# Fitting a nanobody to dihydroneopterin aldolase

A glutamate on a helix of 7,8-dihydroneopterin aldolase from Brockia lithotrophica offers a negative charge amid small hydrophobic side chains. This patch is the target of a 123-residue nanobody. Every structure and binding outcome here is computed, and none has been measured.

Target sequence: MDGRLDRFSGPGEGDAILLRGLLFYAHHGVRSEERVLGQRFRVDVELFLSLREAGKSDRLRDTLDYGEVYAVIAEVVERTQARLLEKIADTIALSVLRRFPKVEGLVVVLEKLSPPIPGAMESVGVRIVRTRQDFASELADSAASALPVAPSGDEIVPSEPLGRS

Starting nanobody: QVQLVETGGGLVQAGGSLRLSCVASGGNFLLVEMGWFRQAPGKERDFVAGIKLVLEDIYYQDSVKGRFTISRDNAKNTVYLQMNSLKPEDTAVYYCKAGYYSLGGGIQRHDVWGRGTLVTVSS

Predicted complex (target, then binder):
């Protein structure tokens, strides 16, 4: 099985955890006004994992802590700067899969709420579907890859305090 | 409230090695960044090395590249700085700094500093 969320065989769809309507202010984009002034972004995620054990046990350790998932997403969206929505959405997906081993796959919807496009519209965005197989090499490296990696391109400068006031 | 404790400092001869540890503890939290800074007498606090724990990016100041290695132990909420080929210029108080999200009540991002550990490199 390839873990695709639109699976045609079997049960049709599995259990999921939903985080909807997460709002952030960030500076992603290719145009200078986007990168300098920023705008609001909306994130929605569906996290596919079995909820059977948590439903029986009533134990937090048998499911995901929604606060931790929020924190991972917030760190990616607010503490990086990329050119393409596809890059940020992919980074959200990879970061969630790395941090939460129980997650089998996810859907990420990422939208700009003030795109620099003349005309009436609510938003512009991307929707991606990812499984662990989509990131097999990245996930295999995580525990052994404490090797130094120089940042490239639109990096956040590490010399500033690790947080922003 | 999260607290950071640095250990592993001490006196070492030039060319030697030390391993610093920074352990985070206190409450319900998620670490998202950890960094090492140093302050030599009479100088400002300078960035040495850092790790973004969610993105798994690692950064080094140019003067320590190839000699220092930052690493993590997820089970212990601990970040290490392996310092090899030490020079007298590396003498400083080394501070750990962390970014984290508190997970009780509202989810908020915070920064915290450790108390520091002295590293002295003698010639």
């Amino acid at each position: 099985m390839d873990g695709r969320l639109d699976r045609f065989s079997g049960p049709g769809e599995g259990d999921a955890i939903l985080l909807r309507g997460l709002l952030f202010y960030a500076h992603h984009g290719v145009r200078s006004e986007e990168r300098v002034l920023g705008q609001r972004f909306r994130v929605d995620v569906e996290l596919f994992l079995s909820l059977r054990e948590a439903g029986k046990s009533d134990r937090l350790r048998d499911t995901l802590d929604y606060g931790e998932v929020y924190a991972v997403i917030a760190e990616v969206v607010e503490r990086t700067q990329a050119r393409l929505l596809e890059k940020i959405a992919d980074t959200i997906a990879l970061s969630v899969l790395r941090r939460f081993p129980k997650v089998e796959g996810l859907v990420v919807v990422l939208e700009k709420l003030s795109p620099p496009i003349p005309g009436a519209m609510e938003s512009v965005g991307v929707r991606i579907v990812r499984t662990r197989q989509d990131f097999a090499s990245e996930l295999a490296d995580s525990a052994a890859s404490a090797l130094p990696v120089a940042p490239s391109g639109d990096e956040i400068v590490p010399s500033e305090p690790l947080g922003r006031s | 409230q999260v607290q950071l404790v640095e250990t592993g400092g001490g006196l070492v001869q030039a060319g030697g090695s030390l391993r610093l540890s920074c352990v985070a503890s206190g409450g319900n939290f998620l670490l998202v960044e950890m960094g090492w800074f140093r302050q030599a007498p009479g100088k400002e606090r300078d960035f040495v090395a850092g790790i973004k724990l969610v993105l798994e990016d690692i950064y080094y100041q140019d003067s320590v590249k190839g000699r220092f290695t930052i690493s993590r132990d997820n089970a212990k909420n601990t970040v290490y700085l392996q310092m090899n080929s030490l020079k007298p210029e590396d003498t400083a108080v080394y501070y750990c700094k962390a970014g984290y999200y508190s997970l009780g009540g509202g989810i908020q991002r915070h920064d915290v500093w450790g108390r520091g550990t002295l590293v002295t490199v003698s010639s």

Numbering runs sequentially along each chain, without an antibody scheme. The glutamate is the target's Glu75. From the binder's CDR3 loop, Arg109 forms a salt bridge with it and Tyr101 a hydrogen bond, while CDR1 and CDR2 reach the target's Arg99 and Arg98. Each mutant is built on, and compared with, the best design so far, called the parent sequence.

Mutant 1. Predicted affinity following Leu31Ala and Leu103Glu turns out far lower. In the parent, Leu31's backbone hydrogen-bonds to target Arg99 and Leu103 rests against target Glu68, but the mutant has no reliable placement. Repulsion between Glu103 and Glu68 is plausible, though either substitution could be responsible.

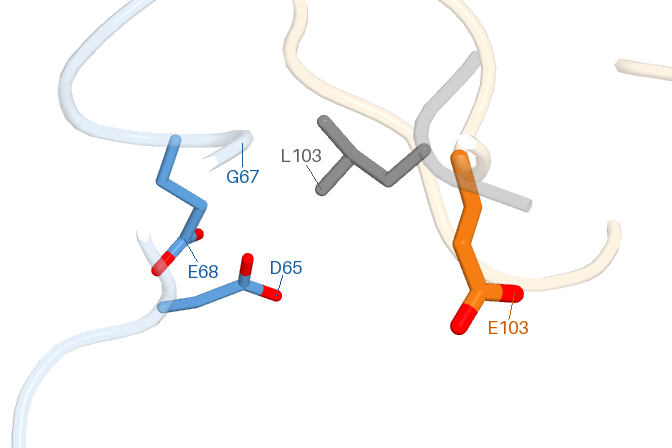
Leu103Glu laid onto the parent's pose, with the old side chain gray, the new one orange, and target Asp65, Gly67 and Glu68 blue. Here and below, any dashes link polar atoms that lie close in one sampled model; the text follows the consensus of the predictions, so the two can differ.

Mutant 2. For Lys97Ile with Arg109Asn, computed affinity is far below the parent's, and the binding mode becomes uncertain. Lys97 has no consistent target contact in the parent. Short, neutral asparagine cannot reproduce Arg109's salt bridge to target Glu75, which may contribute.

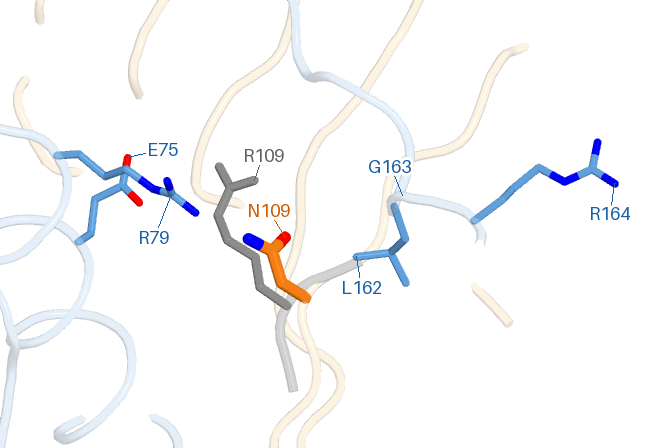
Arg109Asn with target Glu75, Arg79 and Leu162 through Arg164.

Mutant 3. Predicted affinity for the Asp57Glu and Gly106Pro mutant goes up, making it the parent sequence. Neither position, in CDR2 and CDR3 respectively, steadily touches the target before or after. The binder shifts, losing Leu31's hydrogen bond to target Arg99 and Tyr59's contact with target Pro151. Proline may stiffen its loop, but the contacts do not explain the gain.

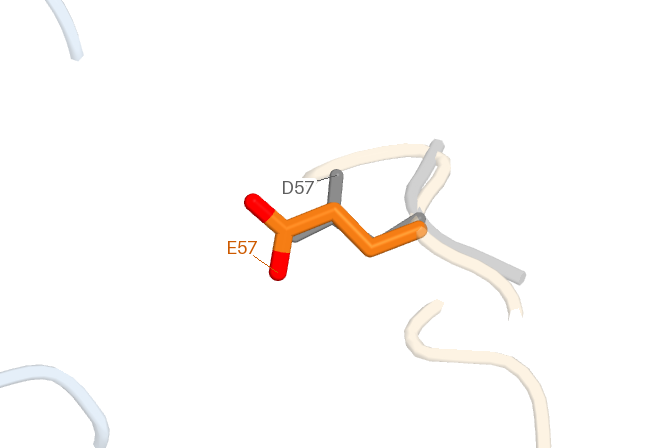
Asp57Glu, with no target residue close enough to draw.

Mutant 4. In this model, Ile107Leu appears to leave the binder worse at binding. Both isomers lie against target Gly67 and Tyr70, but the pose moves and the binder's Tyr101 leaves target Ala74. Isoleucine branches nearer the backbone, which may help position CDR3.

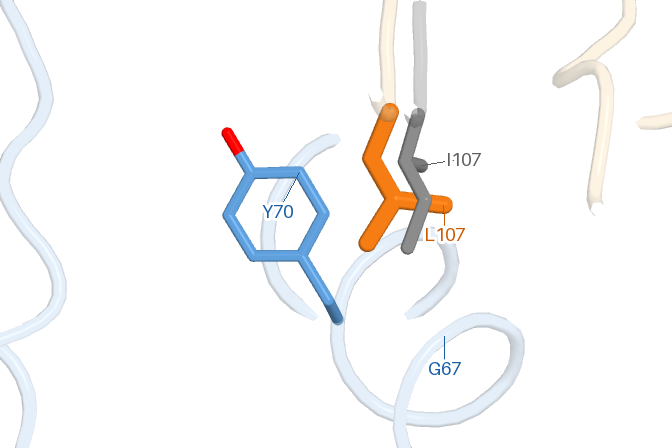
Ile107Leu beside target Gly67 and Tyr70.

Mutant 5. By the model's reckoning, Arg109Lys makes a much weaker binder than the parent sequence. Lysine keeps the salt bridge to target Glu75 and stays near the positive target Arg79, but no longer packs against it. The binder shifts, bringing its Leu55 onto target Val76. Charge alone seems insufficient: arginine's flat guanidinium group can rest against another arginine as lysine's amine cannot.

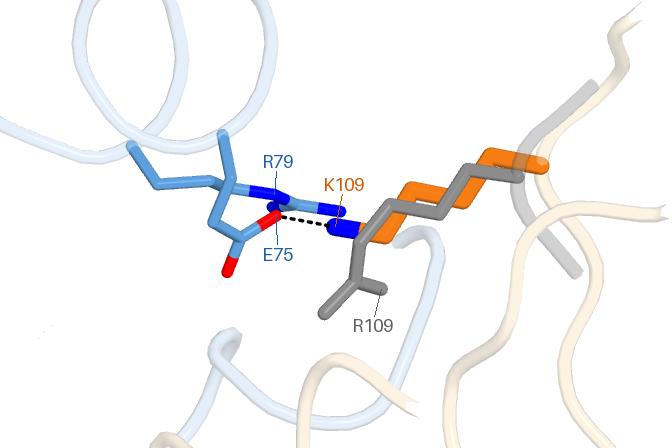
Arg109Lys with target Glu75 and Arg79.

Mutant 6. When you put Val54Met and Tyr101Arg into the binder, predicted affinity falls. Met54 keeps contact with target Glu75, adding Val72 and a backbone hydrogen bond to Ser95. Arg101 still covers target Ala71 and Ala74, but trades tyrosine's hydrogen bonds to Glu75 for salt bridges with Glu75 and Glu78. The added contacts do not explain the decline, and neither substitution is isolated.

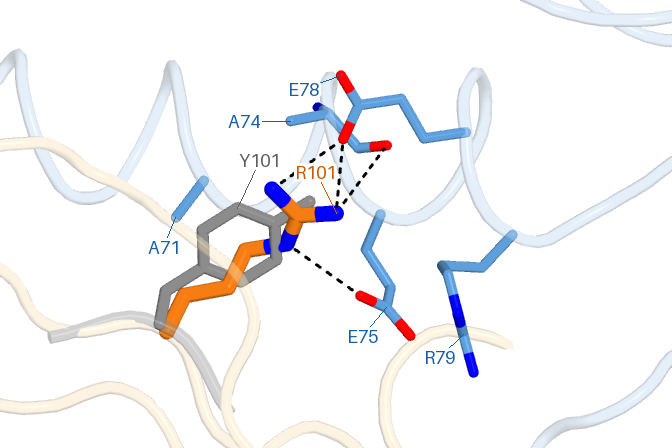
Tyr101Arg among target Ala71, Ala74, Glu75, Glu78 and Arg79.

Mutant 7. Modelled affinity following Val32Ala turns out higher, and the substitution joins the parent sequence. This CDR1 position touches target Glu75 with either side chain. The pose adjusts, so the smaller alanine perhaps lets the loop settle more comfortably against the helix.

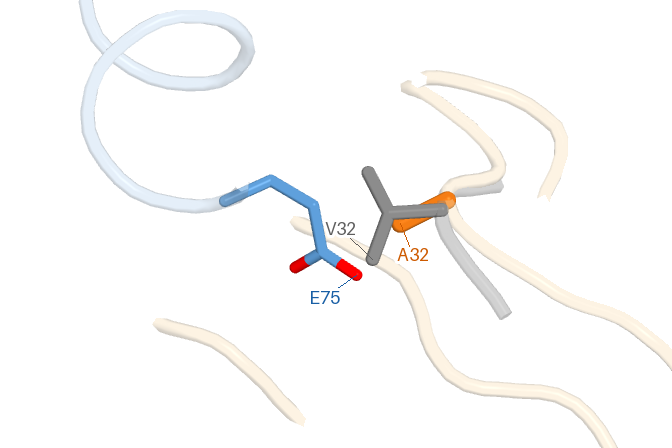
Val32Ala next to target Glu75.

Mutant 8. Against the parent sequence, Arg109Pro with Asp111Gly has far lower predicted affinity. Pro109 gives up target Glu75 and Arg79 and only grazes Leu162 and Arg164 in the target's tail. Position 111, previously without a steady partner, gains a backbone hydrogen bond to that Arg164. This and new packing elsewhere apparently cannot make up for the lost arginine contacts or altered loop flexibility.

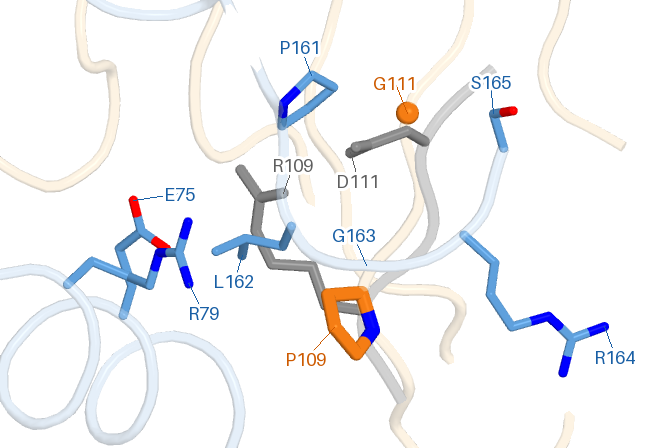
Arg109Pro and Asp111Gly with target Glu75, Arg79 and Pro161 through Ser165.

Mutant 9. Predicted affinity for Glu33Thr with Tyr101Trp stays about the same, so the parent is retained. Thr33 removes a negative charge near target Glu75, but also a salt bridge to target Arg79 and contacts with Leu162. Trp101 preserves tyrosine's packing and hydrogen bond to the Glu75 side chain, losing the bond to its backbone. Gains and losses may cancel.

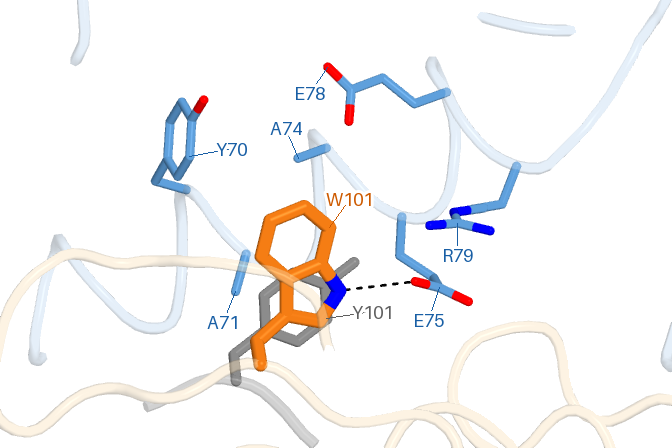
Tyr101Trp with target residues including Ala71, Ala74 and Glu75.

Mutant 10. In this model, Leu103Arg with Arg109Thr appears to leave the binder far worse at binding, with no convincing docked arrangement. Arginine might seem to suit target Glu68, which Leu103 touches. However, threonine cannot supply the salt bridge to target Glu75, and that loss may outweigh any benefit.

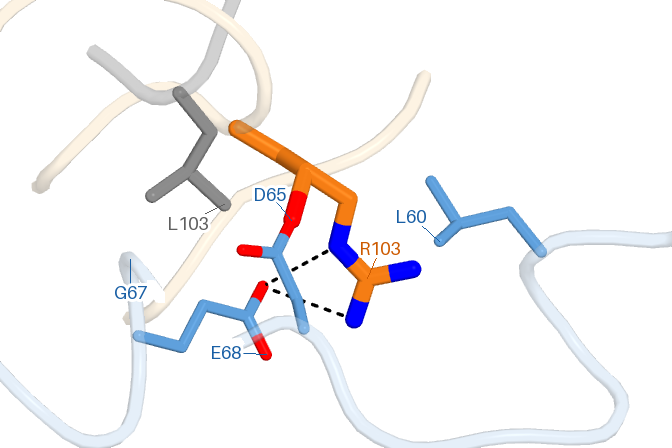
Leu103Arg with target Leu60, Asp65, Gly67 and Glu68.

Mutant 11. By the model's reckoning, Leu30Val with Leu55Gly binds much more weakly than the parent sequence. The parent's Leu30 meets target Glu68 and Arg99, and its Leu55 meets target Val76 and Thr80. Trimming both removes hydrophobic surface from CDR1 and CDR2, possibly explaining why no dependable pose emerges.

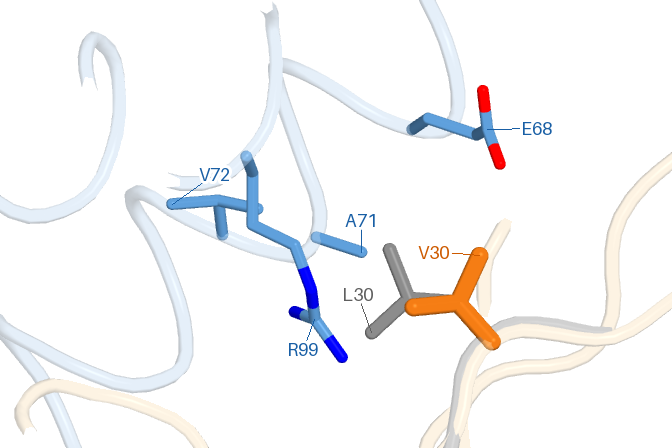
Leu30Val laid onto the parent's pose, with target Glu68, Ala71, Val72 and Arg99.

Mutant 12. When you introduce Lys52Leu and Arg109Asp, expected affinity falls steeply, and the binder's placement becomes unclear. Leucine lacks the amine with which Lys52, lying against target Pro161, can hydrogen-bond to the Ser159 backbone. Aspartate reverses the charge facing target Glu75, probably turning attraction into repulsion.

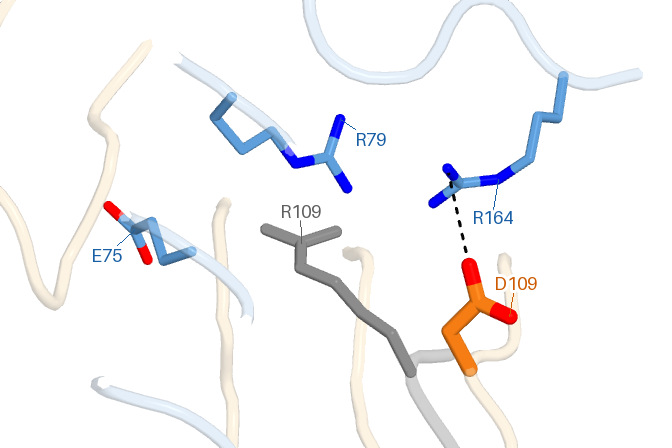
Arg109Asp with target Glu75, Arg79 and Arg164.

Mutant 13. Computed affinity following Leu31Ser and Leu53Gly turns out far lower, with no trustworthy pose. In the parent, Leu31 only brushes target Arg99 and Leu53 has no steady target partner, so contacts explain little. These leucines may instead support the shapes of their loops.

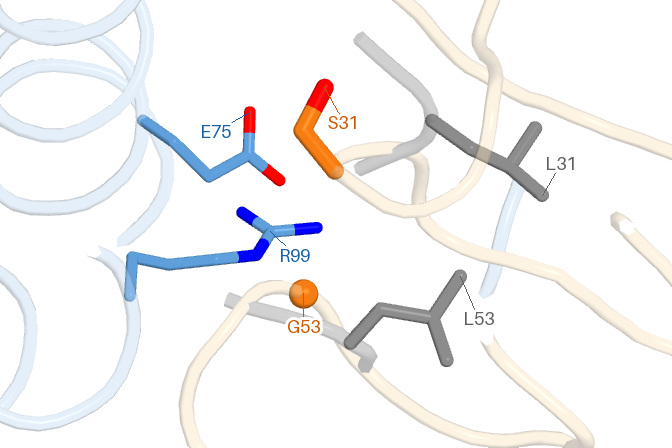
Leu31Ser and Leu53Gly laid onto the parent's pose, with target Glu75 and Arg99.

Mutant 14. For Leu30Phe with Gln108Arg, predicted affinity exceeds the parent's, and both substitutions are carried forward. Phe30 keeps leucine's contacts with target Glu68 and Arg99 and also reaches Ala71 and Val72, a hydrophobic patch suited to a ring. The binder's Leu103 gains target Gly67, while some tail contacts disappear. Position 108 has no steady contact either way, making Phe30 the likelier contributor, though it is not tested alone.

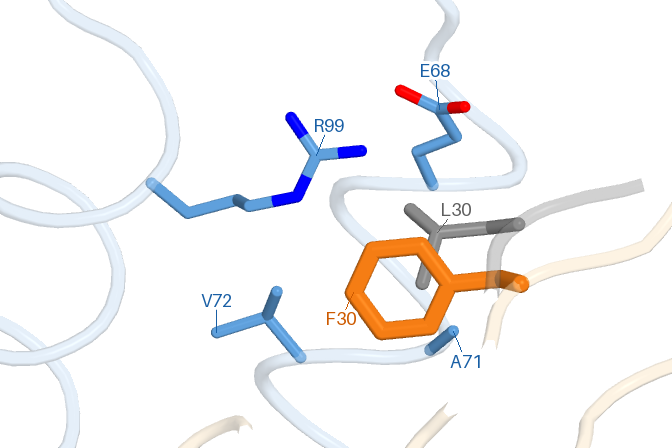
Leu30Phe with target Glu68, Ala71, Val72 and Arg99.

Mutant 15. Predicted affinity for Arg109Lys, now on the updated parent, goes down. Lysine again keeps the salt bridge to target Glu75 but loses the packing against Arg79. The binder's Tyr101 also loses its hydrogen bond to the Glu75 backbone. Arginine's shape again seems to matter.

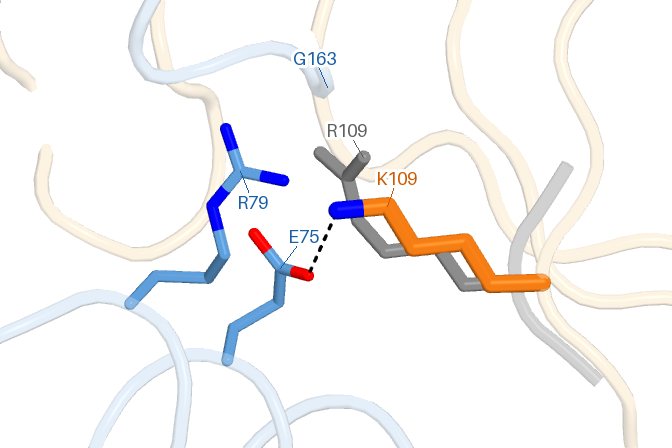
Arg109Lys with target Glu75, Arg79 and Gly163.

Mutant 16. In this model, Ile58Thr with Asp111Asn appears to leave binding far weaker, and the complex is poorly defined. The parent's Ile58 only skims target Leu147 and Val149, and Asp111 makes no consistent contact, so the interface offers no clear explanation.

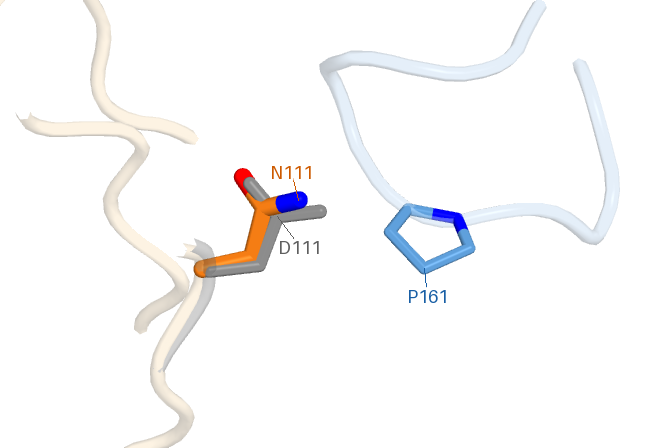
Asp111Asn laid onto the parent's pose, with target Pro161.

Mutant 17. By the model's reckoning, Asn28Ser binds about as well as the parent sequence, and it is not adopted. Neither side chain at this CDR1 position steadily engages the target. The binder's Tyr101 loses its packing against target Glu75, at little apparent cost.

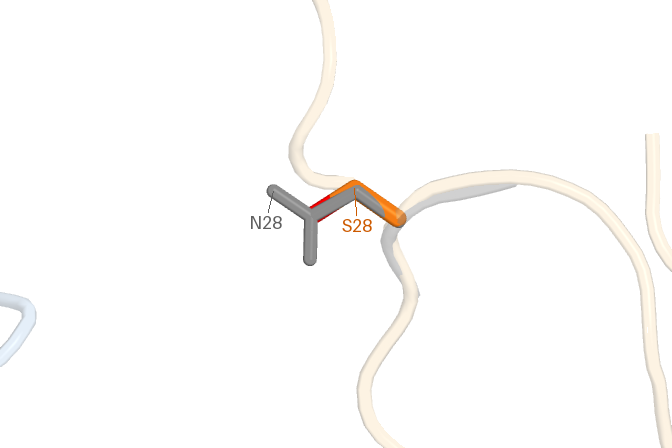
Asn28Ser, with no target residue near enough to show.

The best design overall carries Leu30Phe, Val32Ala, Asp57Glu, Gly106Pro and Gln108Arg. It is predicted to bind far better than the start, and its interface is modelled with confidence.

Final sequence: QVQLVETGGGLVQAGGSLRLSCVASGGNFFLAEMGWFRQAPGKERDFVAGIKLVLEEIYYQDSVKGRFTISRDNAKNTVYLQMNSLKPEDTAVYYCKAGYYSLGGPIRRHDVWGRGTLVTVSS

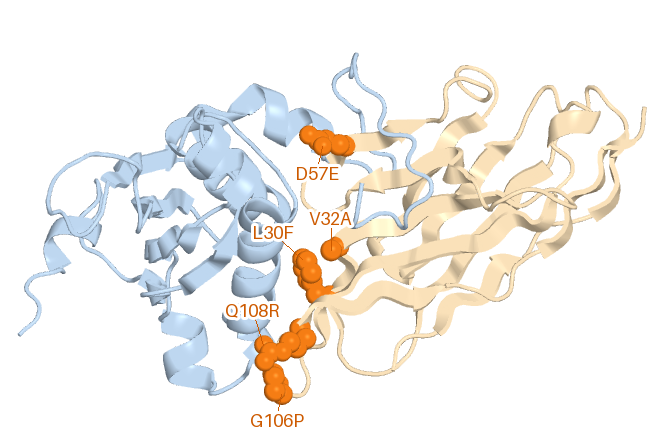
The final complex, with the target pale blue, the binder pale orange and side chains that differ from the start as orange spheres.

The predictions favor a binder organized around target Glu75. They prefer arginine at binder position 109, pairing with that glutamate while lying against target Arg79, and small alanine over valine at 32. Position 101 appears to suit an aromatic hydrogen-bond donor covering target Ala71 and Ala74. Hydrophobic binder residues surround this center: Phe30 over target Ala71 and Val72, Val54 on Val72 and Glu75, Leu55 on Thr80, Leu103 on Gly67, and Ile107 on Gly67 and Tyr70. Framework Phe37 and Phe47 meet the target's tail.

The predictions argue against replacing Arg109, even with lysine, or swapping Ile107 for leucine. More tentatively, since the evidence comes from paired substitutions, they disfavor charge at binder positions 101 and 103 and shrinking the leucines and isoleucine at 30, 31, 53, 55 and 58.